Biochemist: The target is a bacterial HTH cro/C1-type domain-containing protein.

Target sequence: MEKKKYNRIKIVLAEKDVSQKSLAEHLNVGQVSVSRWCNNDAQPNIDTFYRIAEYLKVSVCELLNDTNN

Starting nanobody sequence: QLQLVESGGGLVQPGGSLRLSCEASGSLPSDAFMAWYRQAPGKQRELVAWIYSDGNTGYADSVKGRFTISRDNAKNTVYLQMNSLRPEDTAIYYCAAVTREGTRFKIHWGKGTPVTVSS

Co-folded model of the target and the binder:
């Protein structure tokens, strides 16, 4: 019923000490888009998840929450 | 300024339960993301359970169904209820808080509380 938290982008940015601004600049997107992704208010599309993973040097799976409980 | 103090660790037999607590002192933003990590001997620290400010939770596959994270915002405290404990759950458990500082997120770490699951 509650809004699902599909991604872990916020925690991975914190673990890697990478700013939202730096990620936004790398992806050539607005900082508002990154902020919304970090809050799970919106999700990047699938190819953008892969670009984020490559930039942060993690697997795509580390950016995703498993919603099967 | 922000300090995290864990408690509740100890020695427990397999199949037993423990409840870890993490009390935050200082300035903990009400929107802070909170998490538990653990580090077993010889291994890297790993994320175990996490809770968003709106109460949504997530878990690593290795602990799903056995561990429950919760928070009490009035007490600035996060809990980890650990049930059906196994020897592989043996680790130092760290509380973490993620705060926003400008355009960066910062992780604040507690000192850790050891948990040993052994016969």
């Amino acid at each position: 019923m509650e809004k699902k938290k599909y991604n872990r982008i916020k925690i991975v940015l914190a673990e890697k000490d990478v700013s939202q601004k730096s990620l936004a600049e790398h992806l050539n997107v607005g900082q508002v888009s990154v902020s919304r992704w970090c809050n799970n208010d919106a999700q990047p599309n699938i190819d953008t998840f892969y670009r984020i993973a490559e930039y942060l040097k993690v697997s795509v799976c580390e950016l995703l929450n498993d919603t099967n409980n | 300024q922000l300090q995290l103090v864990e408690s509740g660790g100890g020695l427990v037999q397999p199949g037993g339960s423990l409840r870890l607590s993490c009390e935050a002192s200082g300035s903990l933003p009400s929107d802070a993301f909170m998490a538990w990590y653990r580090q077993a001997p010889g291994k890297q620290r790993e994320l175990v359970a996490w809770i968003y400010s709106d109460g949504n939770t997530g878990y690593a596959d290795s602990v799903k169904g056995r561990f429950t994270i919760s928070r009490d915002n009035a007490k600035n405290t996060v809990y980890l209820q650990m049930n059906s404990l196994r020897p592989e759950d043996t680790a130092i458990y760290y509380c973490a808080a993620v705060t926003r500082e400008g355009t960066r997120f910062k992780i604040h770490w507690g000192k850790g509380t050891p948990v040993t699951v052994s016969s």

Structural biologist: Every structure and binding effect we discuss is predicted, and none is measured.

Biochemist: Numbering sequentially along each chain, the first step is F105M, in the binder's CDR3 loop. What happens?

Structural biologist: Predicted affinity falls sharply. Phe105 lies against the target's Lys10, Leu13, Ala14, Gln20 and Cys38. A flexible methionine may fit that patch less well, but this variant has no reliable pose to confirm it. The start remains the parent sequence.

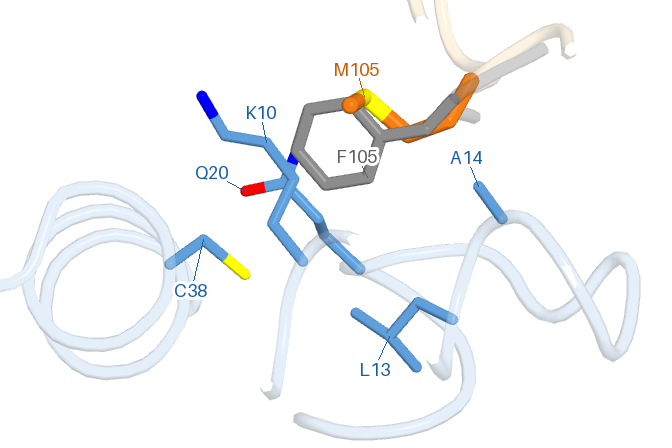
F105M overlaid on the parent's pose near target Lys10, Leu13, Ala14, Gln20 and Cys38, with the old side chain gray, the new orange and target residues blue. Dashes in these pictures mark polar contacts in a single prediction; only those that persist from model to model count as bonds in the text.

Biochemist: What about T103Q with R104E, in the same loop?

Structural biologist: That is a poorer predicted binder. Originally, Thr103 makes a backbone-to-backbone hydrogen bond with target Gln20, and Arg104 forms a salt bridge with target Asp17. The variant docks differently, with both new residues against target Tyr6 and Glu104 paired with target Lys4. Repulsion between Glu104 and Asp17 may encourage the move.

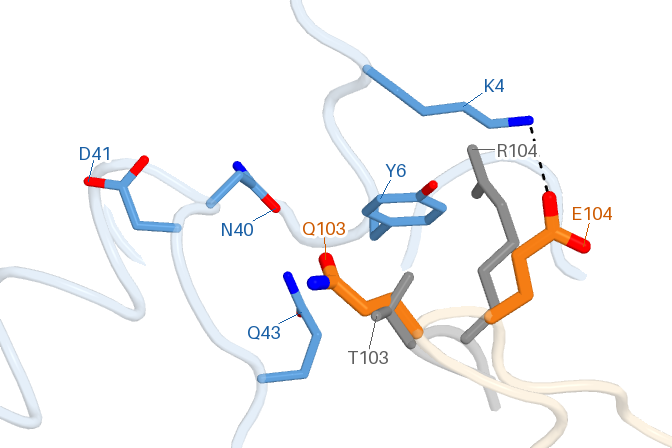
T103Q and R104E near target Lys4, Tyr6 and Gln43, with the old binder overlaid on the new pose.

Biochemist: And T103G with R104T?

Structural biologist: Predicted affinity decreases. The pair removes the side chains that meet the target's Lys21, Asp17 and Ser19. That could explain the loss, though the variant's placement is too uncertain to describe new contacts.

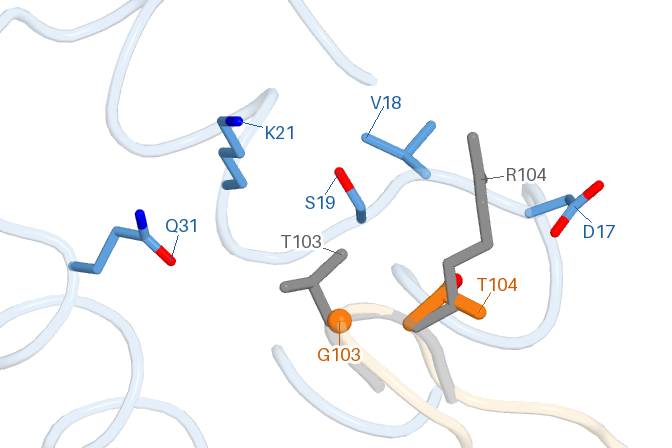
T103G and R104T overlaid on the parent's pose near target Asp17, Ser19 and Lys21.

Biochemist: How does R100Q, also in CDR3, fare?

Structural biologist: It is expected to be a stronger binder, and becomes the parent sequence. Arginine and glutamine alike only graze target Gln20, and binder Val98 loses its contact with target Lys10, so the contacts don't explain the gain.

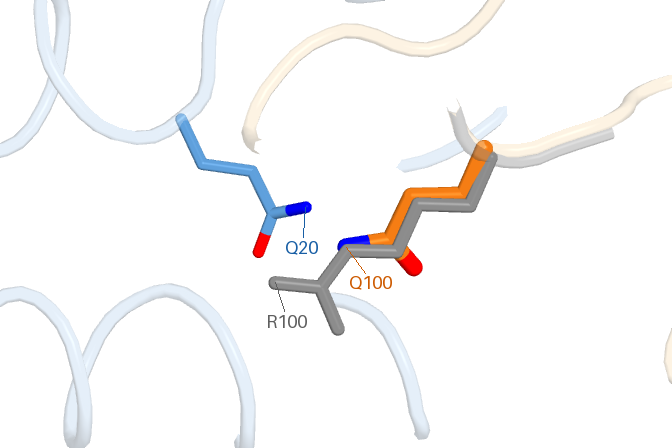
R100Q beside target Gln20.

Biochemist: Next comes N56R in CDR2, together with F105Q.

Structural biologist: This is a much poorer predicted binder, with no dependable pose. In the parent, Asn56 rests on target Lys5, where arginine might be repelled, and Phe105 covers the patch around target Ala14, which glutamine might fill poorly. Either replacement could be responsible.

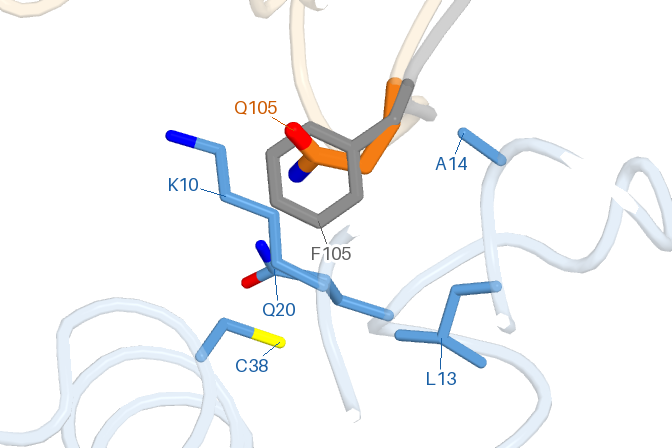
F105Q near target Lys10, Leu13, Ala14, Gln20 and Cys38.

Biochemist: What do T103G and R104T do now that Gln100 is present?

Structural biologist: Predicted affinity falls steeply. Gly103 keeps the backbone bond to target Gln20, which needs no side chain, but loses the packing against Lys21. Thr104 only brushes target Ser19 and makes neither of arginine's links to Asp17, the salt bridge and a hydrogen bond to its backbone. Threonine is short and uncharged, which probably contributes.

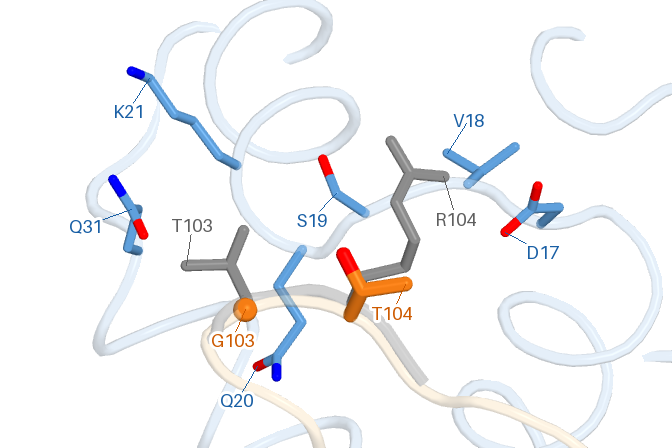
T103G and R104T near target Asp17, Ser19, Gln20 and Lys21.

Biochemist: The next step pairs F33I in CDR1 with N56Q.

Structural biologist: Predicted affinity rises, and both replacements join the parent sequence. Phe33 touches target Ile11, whereas Ile33 meets Lys10 too. Gln56, one carbon longer than asparagine, still lies against target Lys5 and now hydrogen-bonds to its backbone. Elsewhere, binder Trp50 gains contacts with target Ile11 and Asn65, and Val98 regains target Lys10, although Thr103 leaves target Lys21. Neither replacement can take the credit alone.

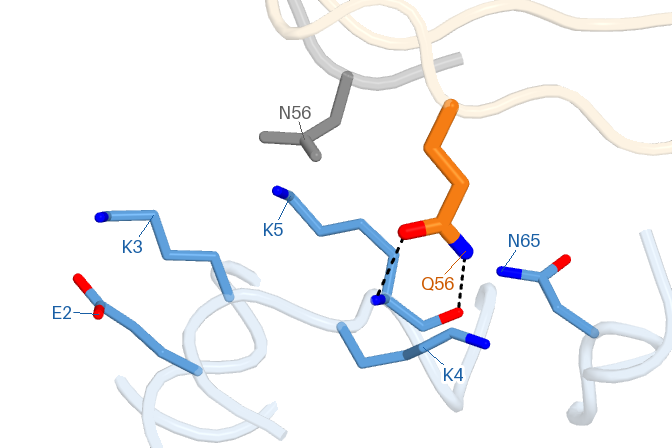
N56Q near target Lys3, Lys4, Lys5 and Asn65.

Biochemist: Then I33V, with G58T in CDR2?

Structural biologist: The result is expected to be a weaker binder. The smaller Val33 loses target Ile11 and scarcely reaches Lys10. Thr58 hydrogen-bonds to target Asn65, but binder Trp50 loses its own bond there. The variant seems to trade one hydrogen bond for another while giving up nonpolar packing.

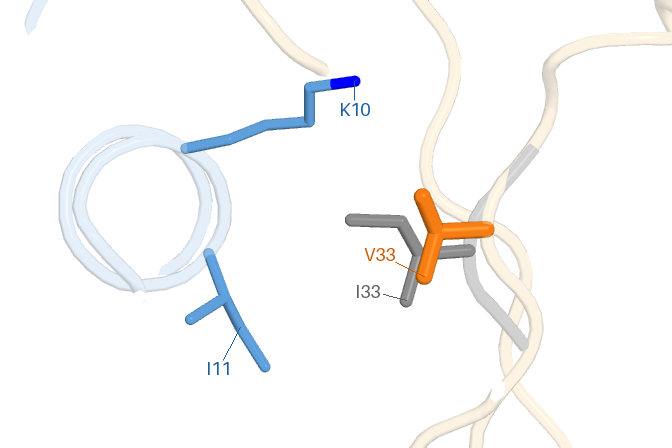
I33V beside target Lys10 and Ile11.

Biochemist: What if D54E, in CDR2, accompanies F105M?

Structural biologist: Predicted affinity decreases. Glu54 preserves aspartate's salt bridge to target Lys5, but brings its negative charge near target Glu2. Met105 retains most of phenylalanine's contacts while losing target Leu13. Repulsion and reduced packing may both play a part.

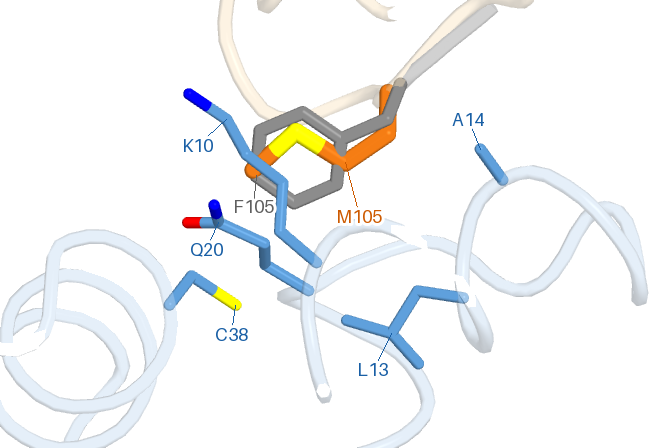
F105M among target Lys10, Leu13, Ala14, Gln20 and Cys38.

Biochemist: And Y52A in CDR2 with R104E?

Structural biologist: That gives a far poorer predicted binder, which cannot be placed with confidence. Alanine lacks the ring and hydroxyl of Tyr52, which lies against target Lys5 and hydrogen-bonds to Asn65 and the Asn7 backbone. Glu104 reverses the charge that faces target Asp17. Two separate anchors are probably disturbed at once.

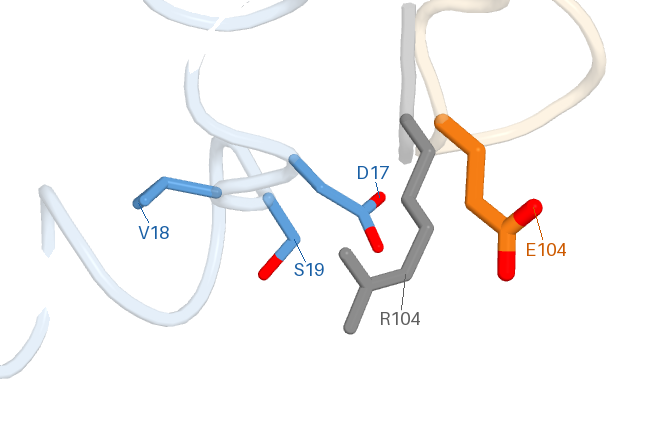
R104E overlaid on the parent's pose near target Asp17, Val18 and Ser19.

Biochemist: What does I107W do, further along CDR3?

Structural biologist: Predicted affinity decreases greatly. Ile107 sits against the target's helical Ala14 and Glu15, and tryptophan keeps both and adds Ile11. Those contacts don't account for the loss, though the bulky ring may be awkward to accommodate.

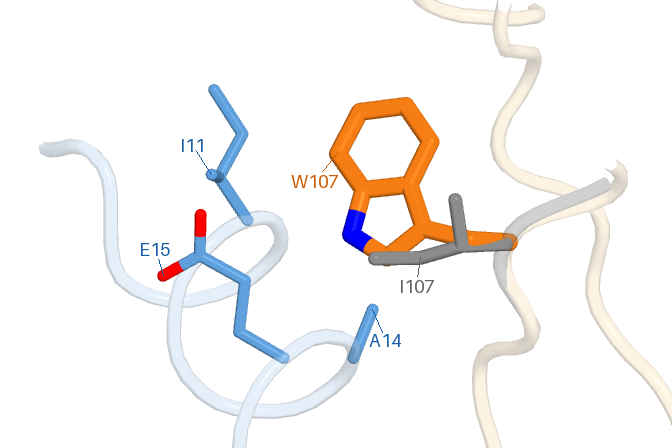
I107W beside target Ile11, Ala14 and Glu15.

Biochemist: How about V98Q, near the start of that loop?

Structural biologist: It is expected to be a much weaker binder. Gln98 keeps valine's contact with target Lys10, bonds to that residue's backbone and reaches Ala14. The cause is unclear from contacts alone, but stripping water from a polar amide may cost more than the new bond repays.

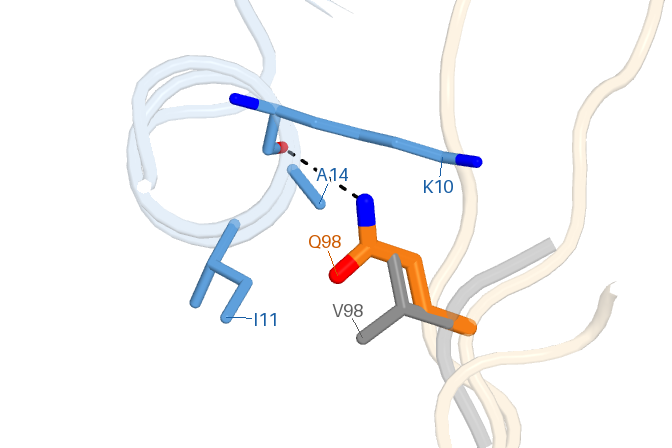
V98Q beside target Lys10, Ile11 and Ala14.

Biochemist: What follows from R104K?

Structural biologist: Predicted affinity is essentially unchanged, and the parent sequence keeps arginine. Lysine preserves the salt bridge to target Asp17 and the contact with Ser19, but not the bond to the Asp17 backbone. That suggests the positive charge matters more than this hydrogen bond.

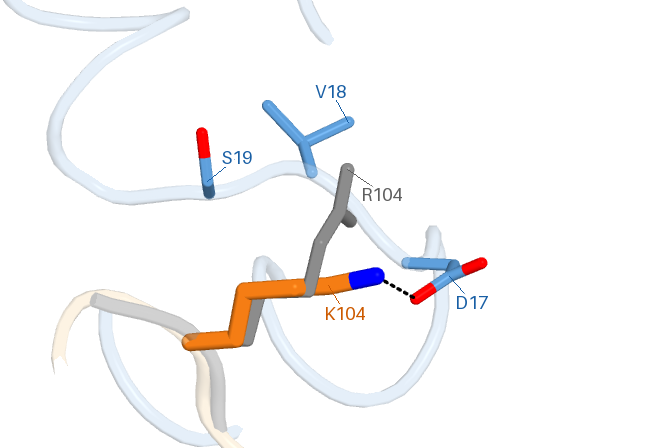
R104K beside target Asp17, Val18 and Ser19.

Biochemist: And I33L with K106N in CDR3?

Structural biologist: Predicted affinity holds about level, so neither is carried forward. Leu33 loses target Lys10 but keeps Ile11, apparently the more useful partner. Lys106 only skims target Ala14, and Asn106 makes no lasting contact, so little seems to be at stake there.

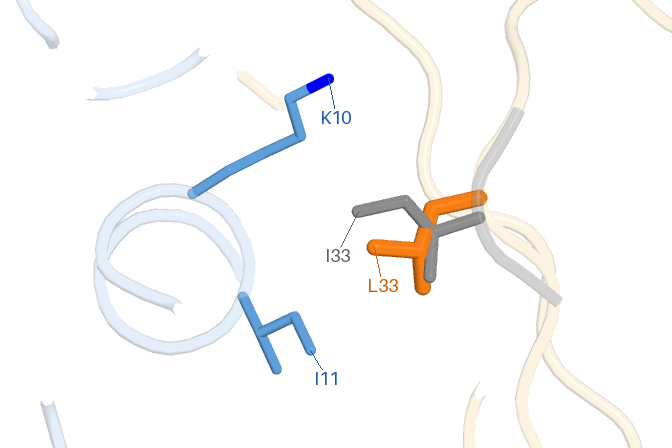
I33L beside target Lys10 and Ile11.

Biochemist: What about Y52R alone?

Structural biologist: Predicted affinity falls a long way. The binder adopts another pose, in which Arg52 has no stable partner in place of tyrosine's contacts with target Lys5, Asn7 and Asn65. A flexible, positive side chain is plausibly a poor substitute for a neutral ring beside a lysine.

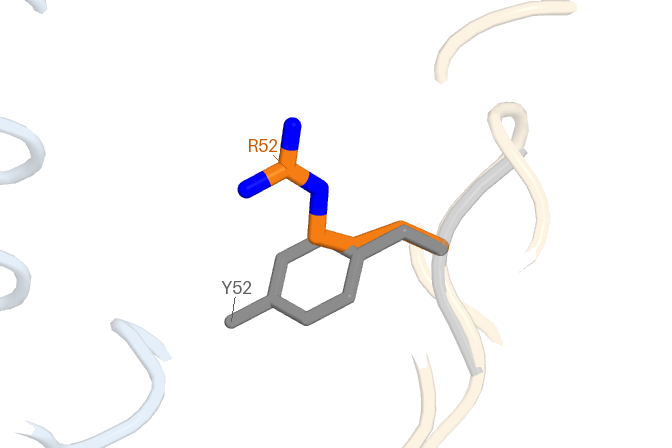
Y52R with the old binder overlaid on the new pose and no target residue near enough to draw.

Biochemist: How do T103D and F105D fare together?

Structural biologist: They give a better predicted binder, and both are kept. Asp103 retains the backbone bond to target Gln20 and adds a hydrogen bond to the Lys21 backbone. Asp105 gives up the ring's contacts with target Leu13 and Cys38, but still touches Lys10 and Ala14, forms a salt bridge with Lys10 and hydrogen-bonds to Gln20. Charge pairing, which methionine and glutamine cannot offer, may compensate for the lost packing, although the two replacements' effects cannot be separated.

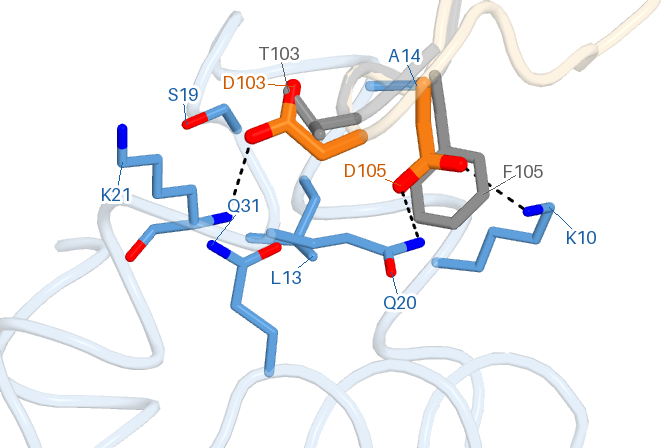
T103D and F105D near target Lys10, Ala14, Gln20 and Lys21.

Biochemist: Which design comes out best overall?

Structural biologist: That one, carrying F33I, N56Q, R100Q, T103D and F105D. It is expected to be a far stronger binder than the start, and its interface is confidently predicted.

Final sequence: QLQLVESGGGLVQPGGSLRLSCEASGSLPSDAIMAWYRQAPGKQRELVAWIYSDGQTGYADSVKGRFTISRDNAKNTVYLQMNSLRPEDTAIYYCAAVTQEGDRDKIHWGKGTPVTVSS

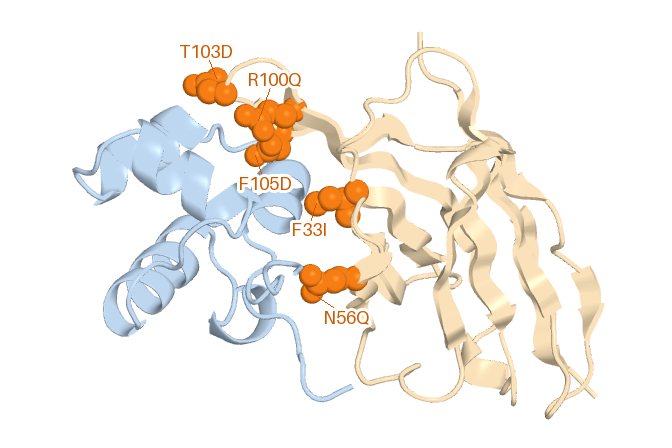
The whole final complex, with the target pale blue, the binder pale orange and side chains that differ from the start as orange spheres.

Biochemist: So what does this target want from a binder?

Structural biologist: The predictions favor a CDR3 with complementary charges: arginine or lysine at 104 facing target Asp17, and aspartates together at 103 and 105, engaging target Lys10, Gln20 and the Lys21 backbone. Alongside Thr103, phenylalanine serves better than methionine at 105.

Against the target helix bearing Ile11 and Ala14, they favor moderately sized nonpolar side chains: isoleucine or leucine at 33, valine at 98 and isoleucine at 107. In CDR2, Trp50, Tyr52, Asp54 and Gln56 hold the target loops around Lys5 and Asn65. The framework's Tyr37 and Lys64 meet target Glu15 and Asp66, though no step tests them, or Trp50.

The predictions argue against replacing Tyr52, removing the positive charge at 104, or putting tryptophan at 107 or glutamine at 98. Those last two show that a side chain can add contacts while predicted affinity falls.